# Mutating a helical minibinder against adenylate kinase

The target is a bacterial adenylate kinase, the enzyme that converts ATP and AMP into two molecules of ADP. The site spans several helices and loops, where leucines and valines lie among charged side chains, many of them arginines.

Target sequence: MAGRAIVVVLGKQGAGKGTQCDRLSENLGIPHVSTGDILRAAVRERTPLGLEVESVLAAGNLVSDDLVNRLVEERFVQTDALRGALLDGFPRTPGQAEALDTFLGEDGIKVVIDLEVSSELVIERLSSRRVCQECGAIYKDTDVAAISGTCERCGGDVIQRPDDFPDAIARRLDTYERDTAPLKEFYERRGLVVTVDGSRSPDEVTADLVEVLKSRDLT

Starting minibinder, 90 residues: GEEKKKRIQERVRREVAEEQVRAARHIQEHVPEDEGDRQRWELLEFQFEIAQEVMDVYNERAEELSEEELEEKLEKLREHMENFADQMMQ

Here is the predicted structure of the unmutated complex.
Amino acid sequence: MAGRAIVVVLGKQGAGKGTQCDRLSENLGIPHVSTGDILRAAVRERTPLGLEVESVLAAGNLVSDDLVNRLVEERFVQTDALRGALLDGFPRTPGQAEALDTFLGEDGIKVVIDLEVSSELVIERLSSRRVCQECGAIYKDTDVAAISGTCERCGGDVIQRPDDFPDAIARRLDTYERDTAPLKEFYERRGLVVTVDGSRSPDEVTADLVEVLKSRDLT
Amino acid sequence: GEEKKKRIQERVRREVAEEQVRAARHIQEHVPEDEGDRQRWELLEFQFEIAQEVMDVYNERAEELSEEELEEKLEKLREHMENFADQMMQ
């Protein structure tokens, strides 16, 4: 058996990683496995691991790598992941990558895609969002409601949330680069990393990603 | 009703985001005192991301919860993230 098509997708917030993983998932017939989706499902379904996450957070504690690893491992034993998966948001550290390699054994990761966009483009994409404090309606900074500061739906204040300020975005991008560098090096030593230009149109990016996977016999 | 739940949801999401910015700014502006602090700071974004994912589930389940239950769950989460950020400042 040729083993599973297990693909890690890396990319800054705003690089289009989730959108591209969803498109690839549909094209290839393998699941998009994001840590967000795994966490949401476990909590929604009230699984033992999901209840543990809620309990840890309610107690004021950090969610450990071990707990996250168990959530990811639980996802990989499901039947829809038998042919492979597109991993989004995990691993984040060499330690998690080592744990994943140990879990997967001979069905290890086949390629790590680094979806590259400039920090400047990401800041531009993310900093334009405005939101109504009262009803949650989303606007762009160029919309009349955002310029006036008044929500068209409810009359509430339309603001830029602190996490959308350019300096907040820049800090998260710096943290991402700092945290991801050791992970990229880990996979580069193994010859697994392929960099893809994420600044192209979504359709062009998808075509590039499919070509990478085809060249590695993962389609 | 539904409008009150939406206001609670957006308020808590905003306040958690504010705590995330506070903690991230502190980390960028300071040097960790020991290896434990360094490890905690290096995974800061992940801890806030986890909290936001749990918050998203509570928001999706809002119709299954009373206004009081939803507010209690969201407020506990907000309090956790505020306390986490405060510890980063010490």

At the start, the binder's second helix supplies much of the interface, facing target Leu39, Arg40, Arg44, Arg92 and the loop carrying Leu62 and Val63. Helices 1 and 3 add further contacts.

Every structure and binding outcome here comes from computation, and nothing has been measured. Each trial mutates the baseline, meaning the best binder so far.

## 1. Val57→Gln

The mutation under evaluation is Val57→Gln, and the result is predicted to bind far more loosely than the baseline. Val57, on helix 2, rests against target Arg40, Val43 and Arg44, whereas the glutamine variant cannot be placed reliably. A compact hydrophobic group probably suits the target's valine and arginine stems better than a longer, polar one. Valine stays.

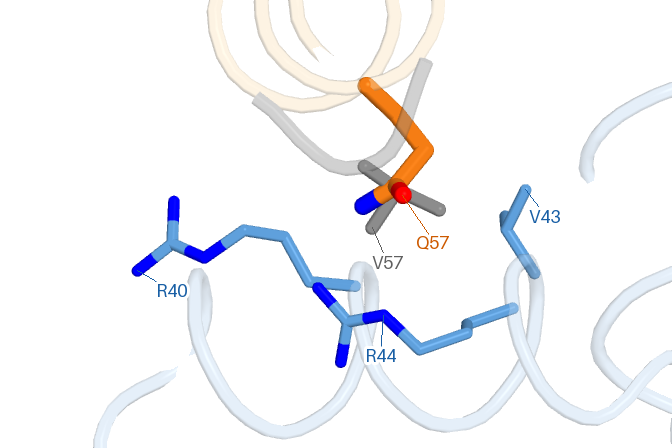
Val57→Gln beside target Arg40, Val43 and Arg44, with the old side chain gray, the new one orange and target residues blue. Here and below, any dashes link polar atoms that lie close in one sampled model; a bond that most other predictions lack is treated as absent in the text.

## 2. Glu49→Lys/Arg61→Lys

There is reason to expect that Glu49→Lys/Arg61→Lys makes binding neither stronger nor weaker. On helix 2, position 49 loses its salt bridge to target Arg92, while position 61 only grazes the target with either side chain. That bridge looks dispensable, at least in this pairing. Neither mutation is kept.

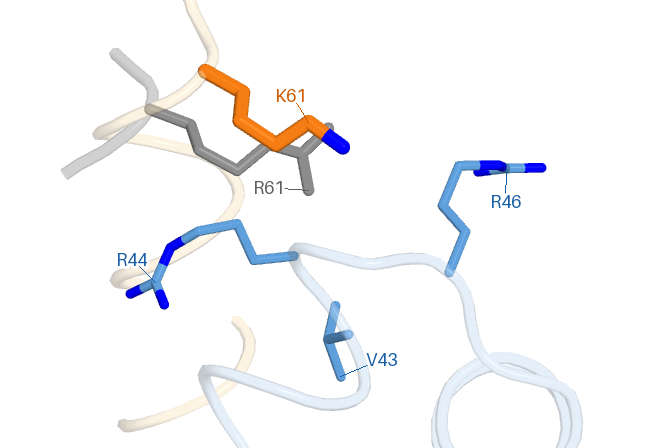
Arg61→Lys near target Val43, Arg44 and Arg46.

## 3. Gln47→Ile

Carrying Gln47→Ile, the modelled complex appears far less stable than the baseline. Gln47, on helix 2, lies against target Leu62 and hydrogen-bonds to the backbone of target Val63. Isoleucine's side chain cannot make that bond, which may be why no dependable binding mode emerges. It is discarded.

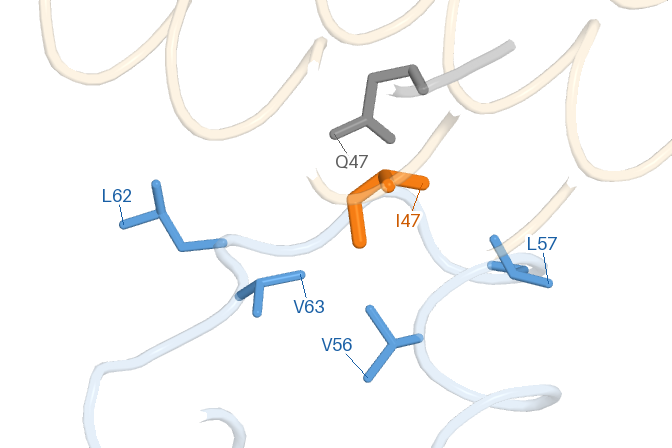
Gln47→Ile with target Leu57, Leu62 and Val63.

## 4. Glu60→Trp

For the Glu60→Trp variant, predicted affinity falls steeply. Glu60, further along helix 2, forms a salt bridge with target Arg44, and with tryptophan the binder's position becomes uncertain. The missing charge, the bulky ring or both could be responsible. The baseline stands.

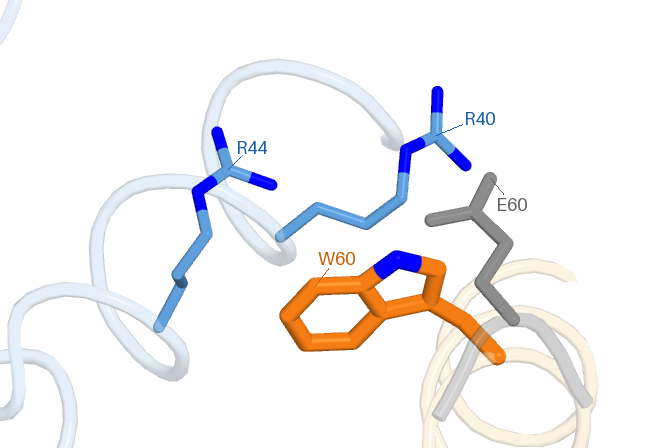
Glu60→Trp facing target Arg40 and Arg44.

## 5. Ile50→Met/Ala51→Arg

Should Ile50→Met/Ala51→Arg be made, recognition of the target is expected to deteriorate. Ile50 sits against target Leu39 and Val63, while its helix 2 neighbour Ala51 has no consistent partner. The variant gives no trustworthy complex and is dropped. Flexible methionine may fit less snugly, or arginine may crowd the interface, but the effects cannot be separated.

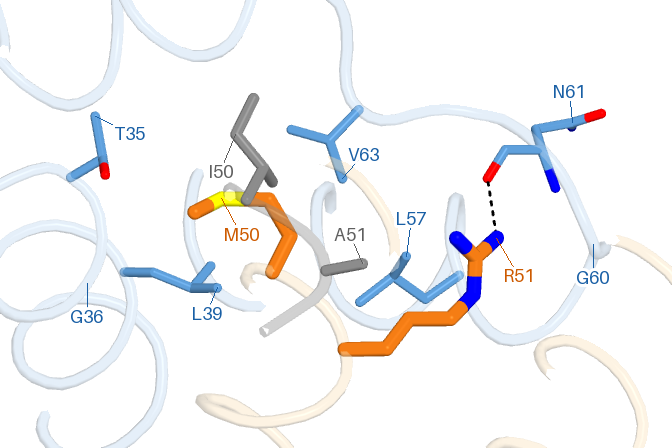
Ile50→Met/Ala51→Arg among target Leu39, Leu57 and Val63.

## 6. Gln47→Asn

Here it is Gln47→Asn being evaluated, and the result is a far tighter predicted binder than the baseline. Asparagine keeps the contact with target Leu62 and the hydrogen bond to the target's Val63 backbone, and also packs against that valine. One methylene shorter, it plausibly lets helix 2 seat more closely on the loop.

Helix 1 changes partners too. Binder Ile27 meets target Thr175, and binder His30 gains a backbone hydrogen bond with target Arg178. Binder Arg7 and Glu10 lose their contacts with target Glu134 and Gln133, while binder Arg13 escapes the like charge of target Arg161. This variant becomes the baseline.

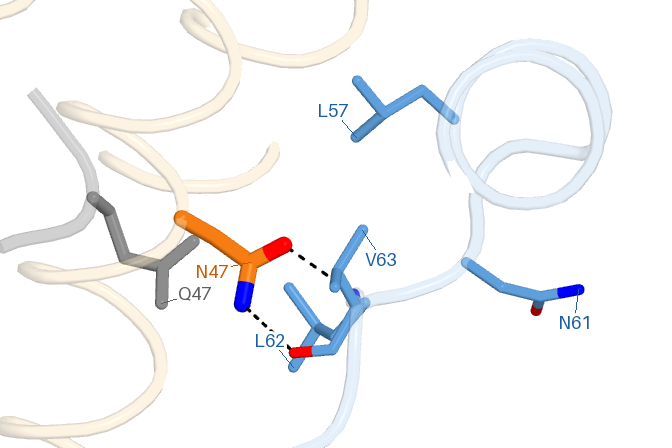
Gln47→Asn beside target Asn61, Leu62 and Val63.

## 7. Gln28→Ala/Phe46→Glu

Gln28→Ala/Phe46→Glu can be expected to make binding much weaker. In the baseline, Gln28 on helix 1 leans on target Arg171, and Phe46 on helix 2 covers target Val68 and Arg92. The variant has no clear docking arrangement. Trimming one contact and putting a charge into the other could each be costly, and the pair is rejected.

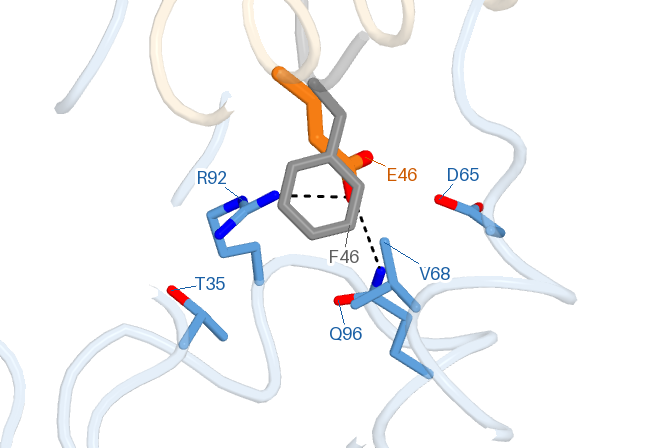
Phe46→Glu with target Asp65, Val68, Arg92 and Gln96.

## 8. Leu43→Tyr/Asn47→Met

With Leu43→Tyr/Asn47→Met, the computed complex looks much less stable than the baseline. Both original helix 2 residues touch target Leu62, and their replacements cannot be located with confidence. Methionine lacks the amide that bonds to the backbone of target Val63, echoing trial 3, though tyrosine's bulk may also hurt. Neither is retained.

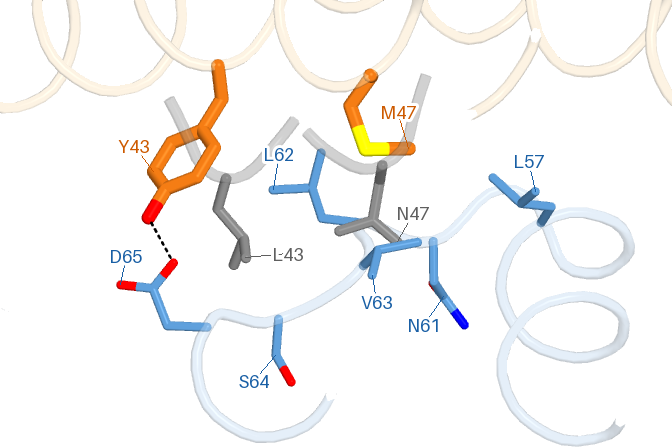
Leu43→Tyr/Asn47→Met along target Leu62, Val63, Ser64 and Asp65.

## 9. Val31→Pro

For Val31→Pro, computed affinity drops relative to the baseline. Val31 sits in a binder loop without a lasting target contact, and proline merely brushes target Arg171. However, nearby binder Ile27 and His30 lose their hold on target Thr175 and Arg178. Proline's constrained backbone probably disturbs the end of helix 1, so valine remains.

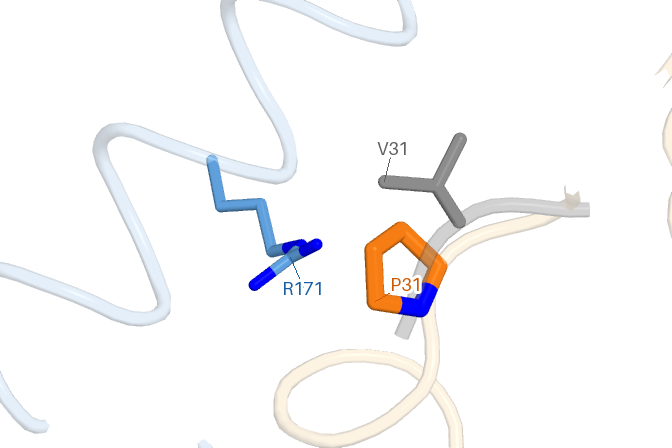
Val31→Pro near target Arg171, with the old binder superimposed on the new pose.

## 10. Glu45→Lys/Phe84→Glu

If Glu45→Lys/Phe84→Glu is introduced, predicted recognition continues essentially unaltered. On helix 2, Lys45 turns a like-charge encounter with target Asp179 into a salt bridge. On helix 3, Glu84 still touches target Leu62, although a carboxylate is a less natural partner for leucine than a phenyl ring. A gain and a loss may cancel, or both may be minor. The baseline is unchanged.

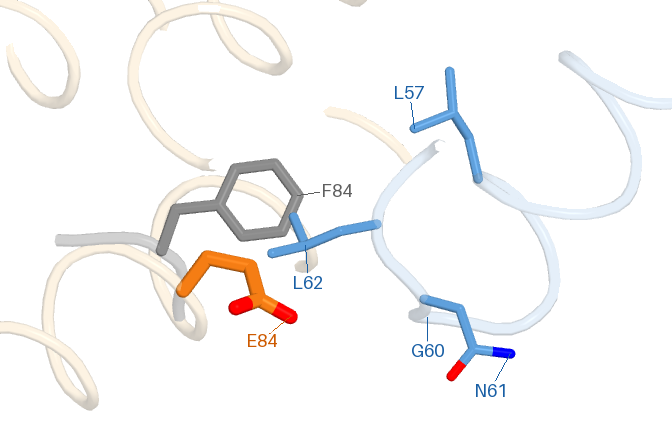
Phe84→Glu next to target Gly60, Asn61 and Leu62.

## 11. Phe46→Gln/Glu53→Gln

The pair being evaluated is Phe46→Gln/Glu53→Gln, and it yields a tighter modelled binder than the baseline. Gln46 gives up target Val68 but stays against target Arg92 and adds a hydrogen bond to target Gln96. Gln53, also on helix 2, still lies on target Gly36, Leu39 and Arg40, without the former salt bridge to that arginine.

The new hydrogen bond is a plausible source of the gain, but neither mutation is tested alone. Both are carried forward.

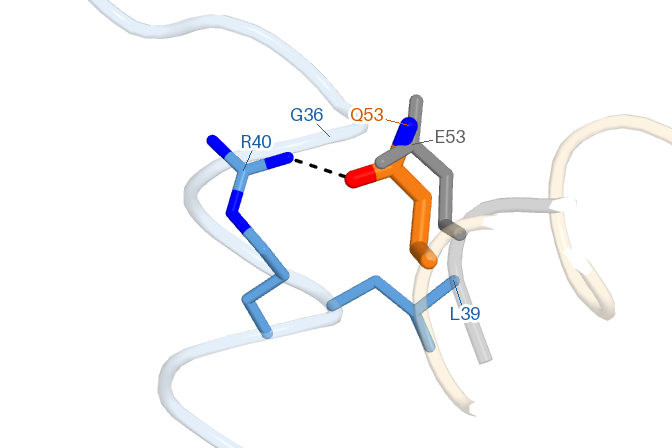
Glu53→Gln against target Gly36, Leu39 and Arg40.

## 12. Glu42→Gln

The expectation for Glu42→Gln is that binding becomes neither stronger nor weaker. Glu42, on helix 2, sits close to the similarly charged target Asp179, and neutral glutamine rests against it instead. Any repulsion relieved is apparently small, perhaps because water screens it. Glutamate stays.

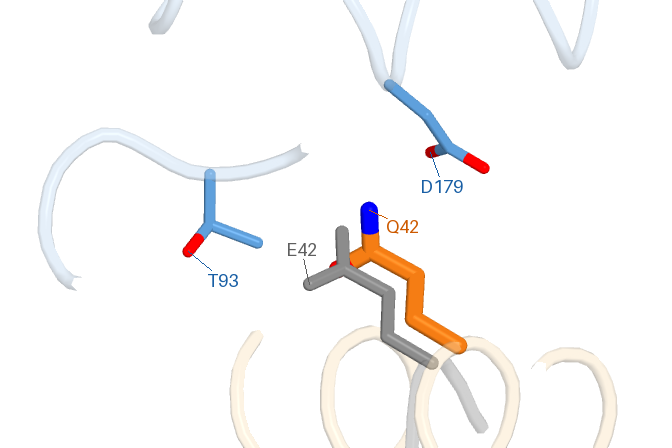
Glu42→Gln with target Thr93 and Asp179.

## 13. Asn47→Gln/Phe84→Leu

Carrying Asn47→Gln/Phe84→Leu, the predicted complex appears far less stable than the baseline. Gln47 retains the contacts with target Leu62 and Val63, including the backbone hydrogen bond, while Leu84 hardly reaches target Leu62. The contacts alone do not explain so large a loss, though trial 6 casts suspicion on the longer amide. The pair is dropped.

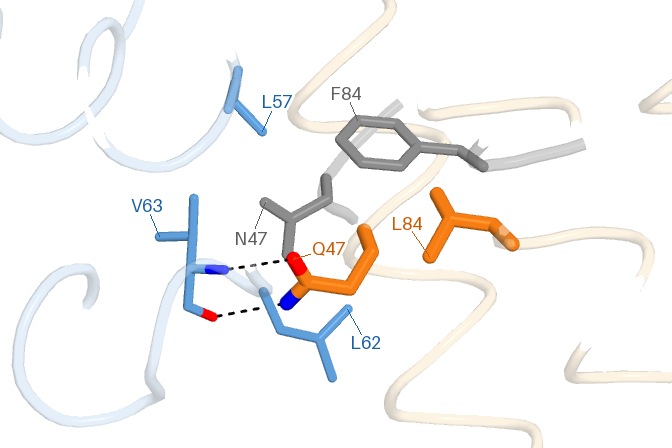
Asn47→Gln/Phe84→Leu around target Leu57, Leu62 and Val63.

## 14. Gln28→Glu/Phe84→Leu

For the Gln28→Glu/Phe84→Leu variant, modelled affinity stays about level. Glu28 keeps target Arg171 and adds target Arg172, while Leu84 again only skims target Leu62. Unless glutamate is compensating, the ring at 84 matters little, which points further toward position 47 in trial 13. Neither mutation is adopted.

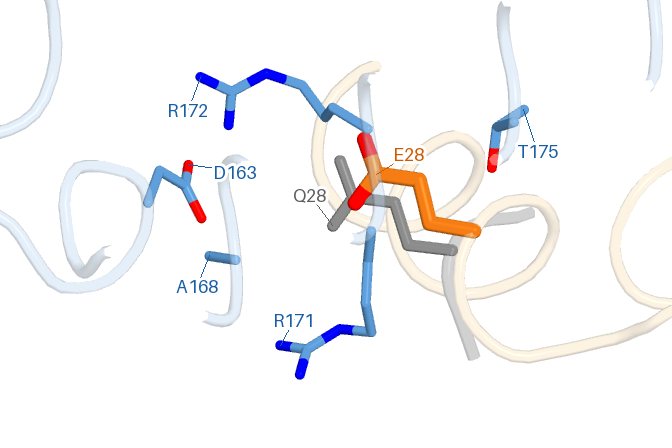
Gln28→Glu beside target Arg171, Arg172 and Thr175.

## 15. Leu44→Ile/Asn47→Phe

Should Leu44→Ile/Asn47→Phe be made, recognition is predicted to deteriorate sharply. Binder Leu44 and Asn47 both meet target Leu62 from helix 2, and the variant finds no convincing placement. Phenylalanine removes the hydrogen-bonding amide and adds bulk, a likely cause, though isoleucine's branching could contribute. The baseline holds.

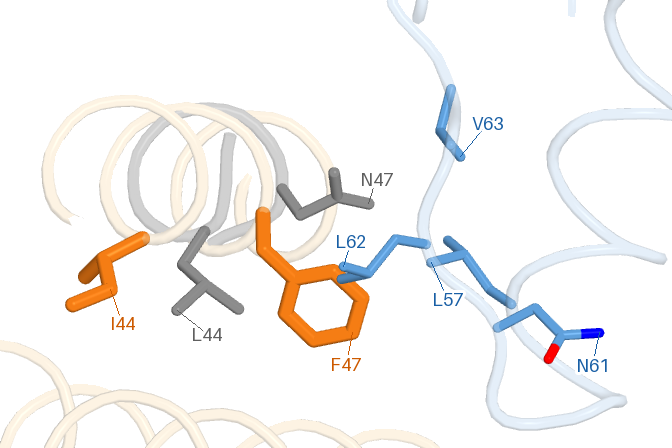
Leu44→Ile/Asn47→Phe near target Leu62 and Val63, with the variant overlaid on the earlier design's pose.

## 16. Val31→Pro/His80→Tyr

This time it is Val31→Pro/His80→Tyr under evaluation, and the result is a looser predicted binder than the baseline. On helix 3, Tyr80 preserves histidine's packing on target Leu57 and Gly60, but its hydrogen bond moves from the target's Leu57 backbone to that of Asn61. Pro31 loses valine's faint contact with target Arg178. Proline alone is unfavorable in trial 9, so tyrosine need not be at fault. Both are set aside.

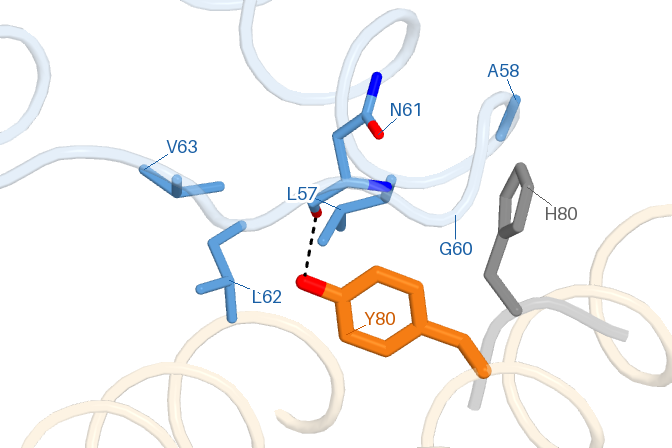
His80→Tyr with target Leu57, Gly60 and Asn61.

## 17. Gln28→Glu

There is reason to expect that Gln28→Glu alone leaves binding about as strong as before. Glutamate again extends the contact from target Arg171 to Arg172, without forming a salt bridge. It therefore seems unlikely to be masking a large Phe84→Leu penalty in trial 14. Glutamine is retained.

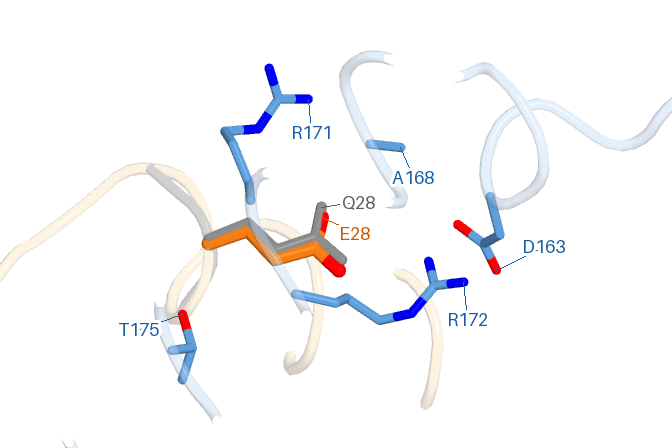
Gln28→Glu among target Asp163, Ala168, Arg171 and Arg172.

## The final design and what the target wants

The best design is the trial 11 variant, carrying Phe46→Gln/Gln47→Asn/Glu53→Gln. It is predicted to bind far better than the start, and its interface is modelled with confidence.

Final sequence: GEEKKKRIQERVRREVAEEQVRAARHIQEHVPEDEGDRQRWELLEQNFEIAQQVMDVYNERAEELSEEELEEKLEKLREHMENFADQMMQ

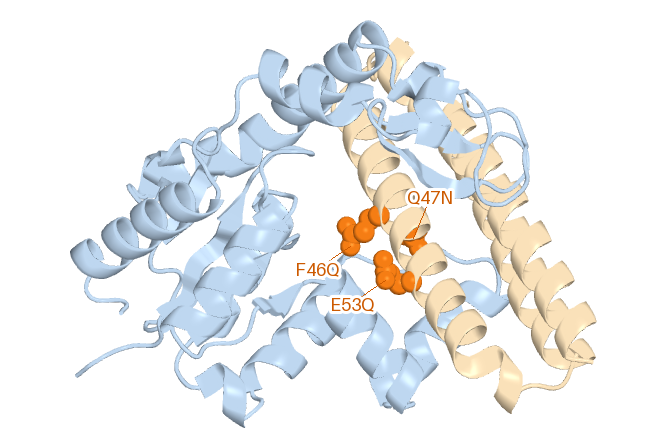
The whole final complex, with the target pale blue, the binder pale orange and side chains that differ from the start as orange spheres.

The predictions favor an interface carried by helix 2, above all with a short amide at binder position 47 that bonds to the backbone of target Val63. Glutamine fares much worse there, as does every variant tried with a hydrophobic replacement.

Along that helix, they favor compact, hydrophobic Val57 against target Val43 and acidic Glu60 opposite target Arg44. Paired mutations also support keeping branched Ile50 on target Leu39 and Val63, and placing neutral amides at 46 and 53. Binder Leu43, Leu44 and Phe84 surround target Leu62, though position 84 seems tolerant.

The predictions argue against a long polar residue at 57, a bulky aromatic at 60 and proline at 31. Changing charges at binder positions 28, 42, 45 and 49 makes little difference in the variants tried, so close fit against the target's Leu62 and Val63 loop deserves attention first.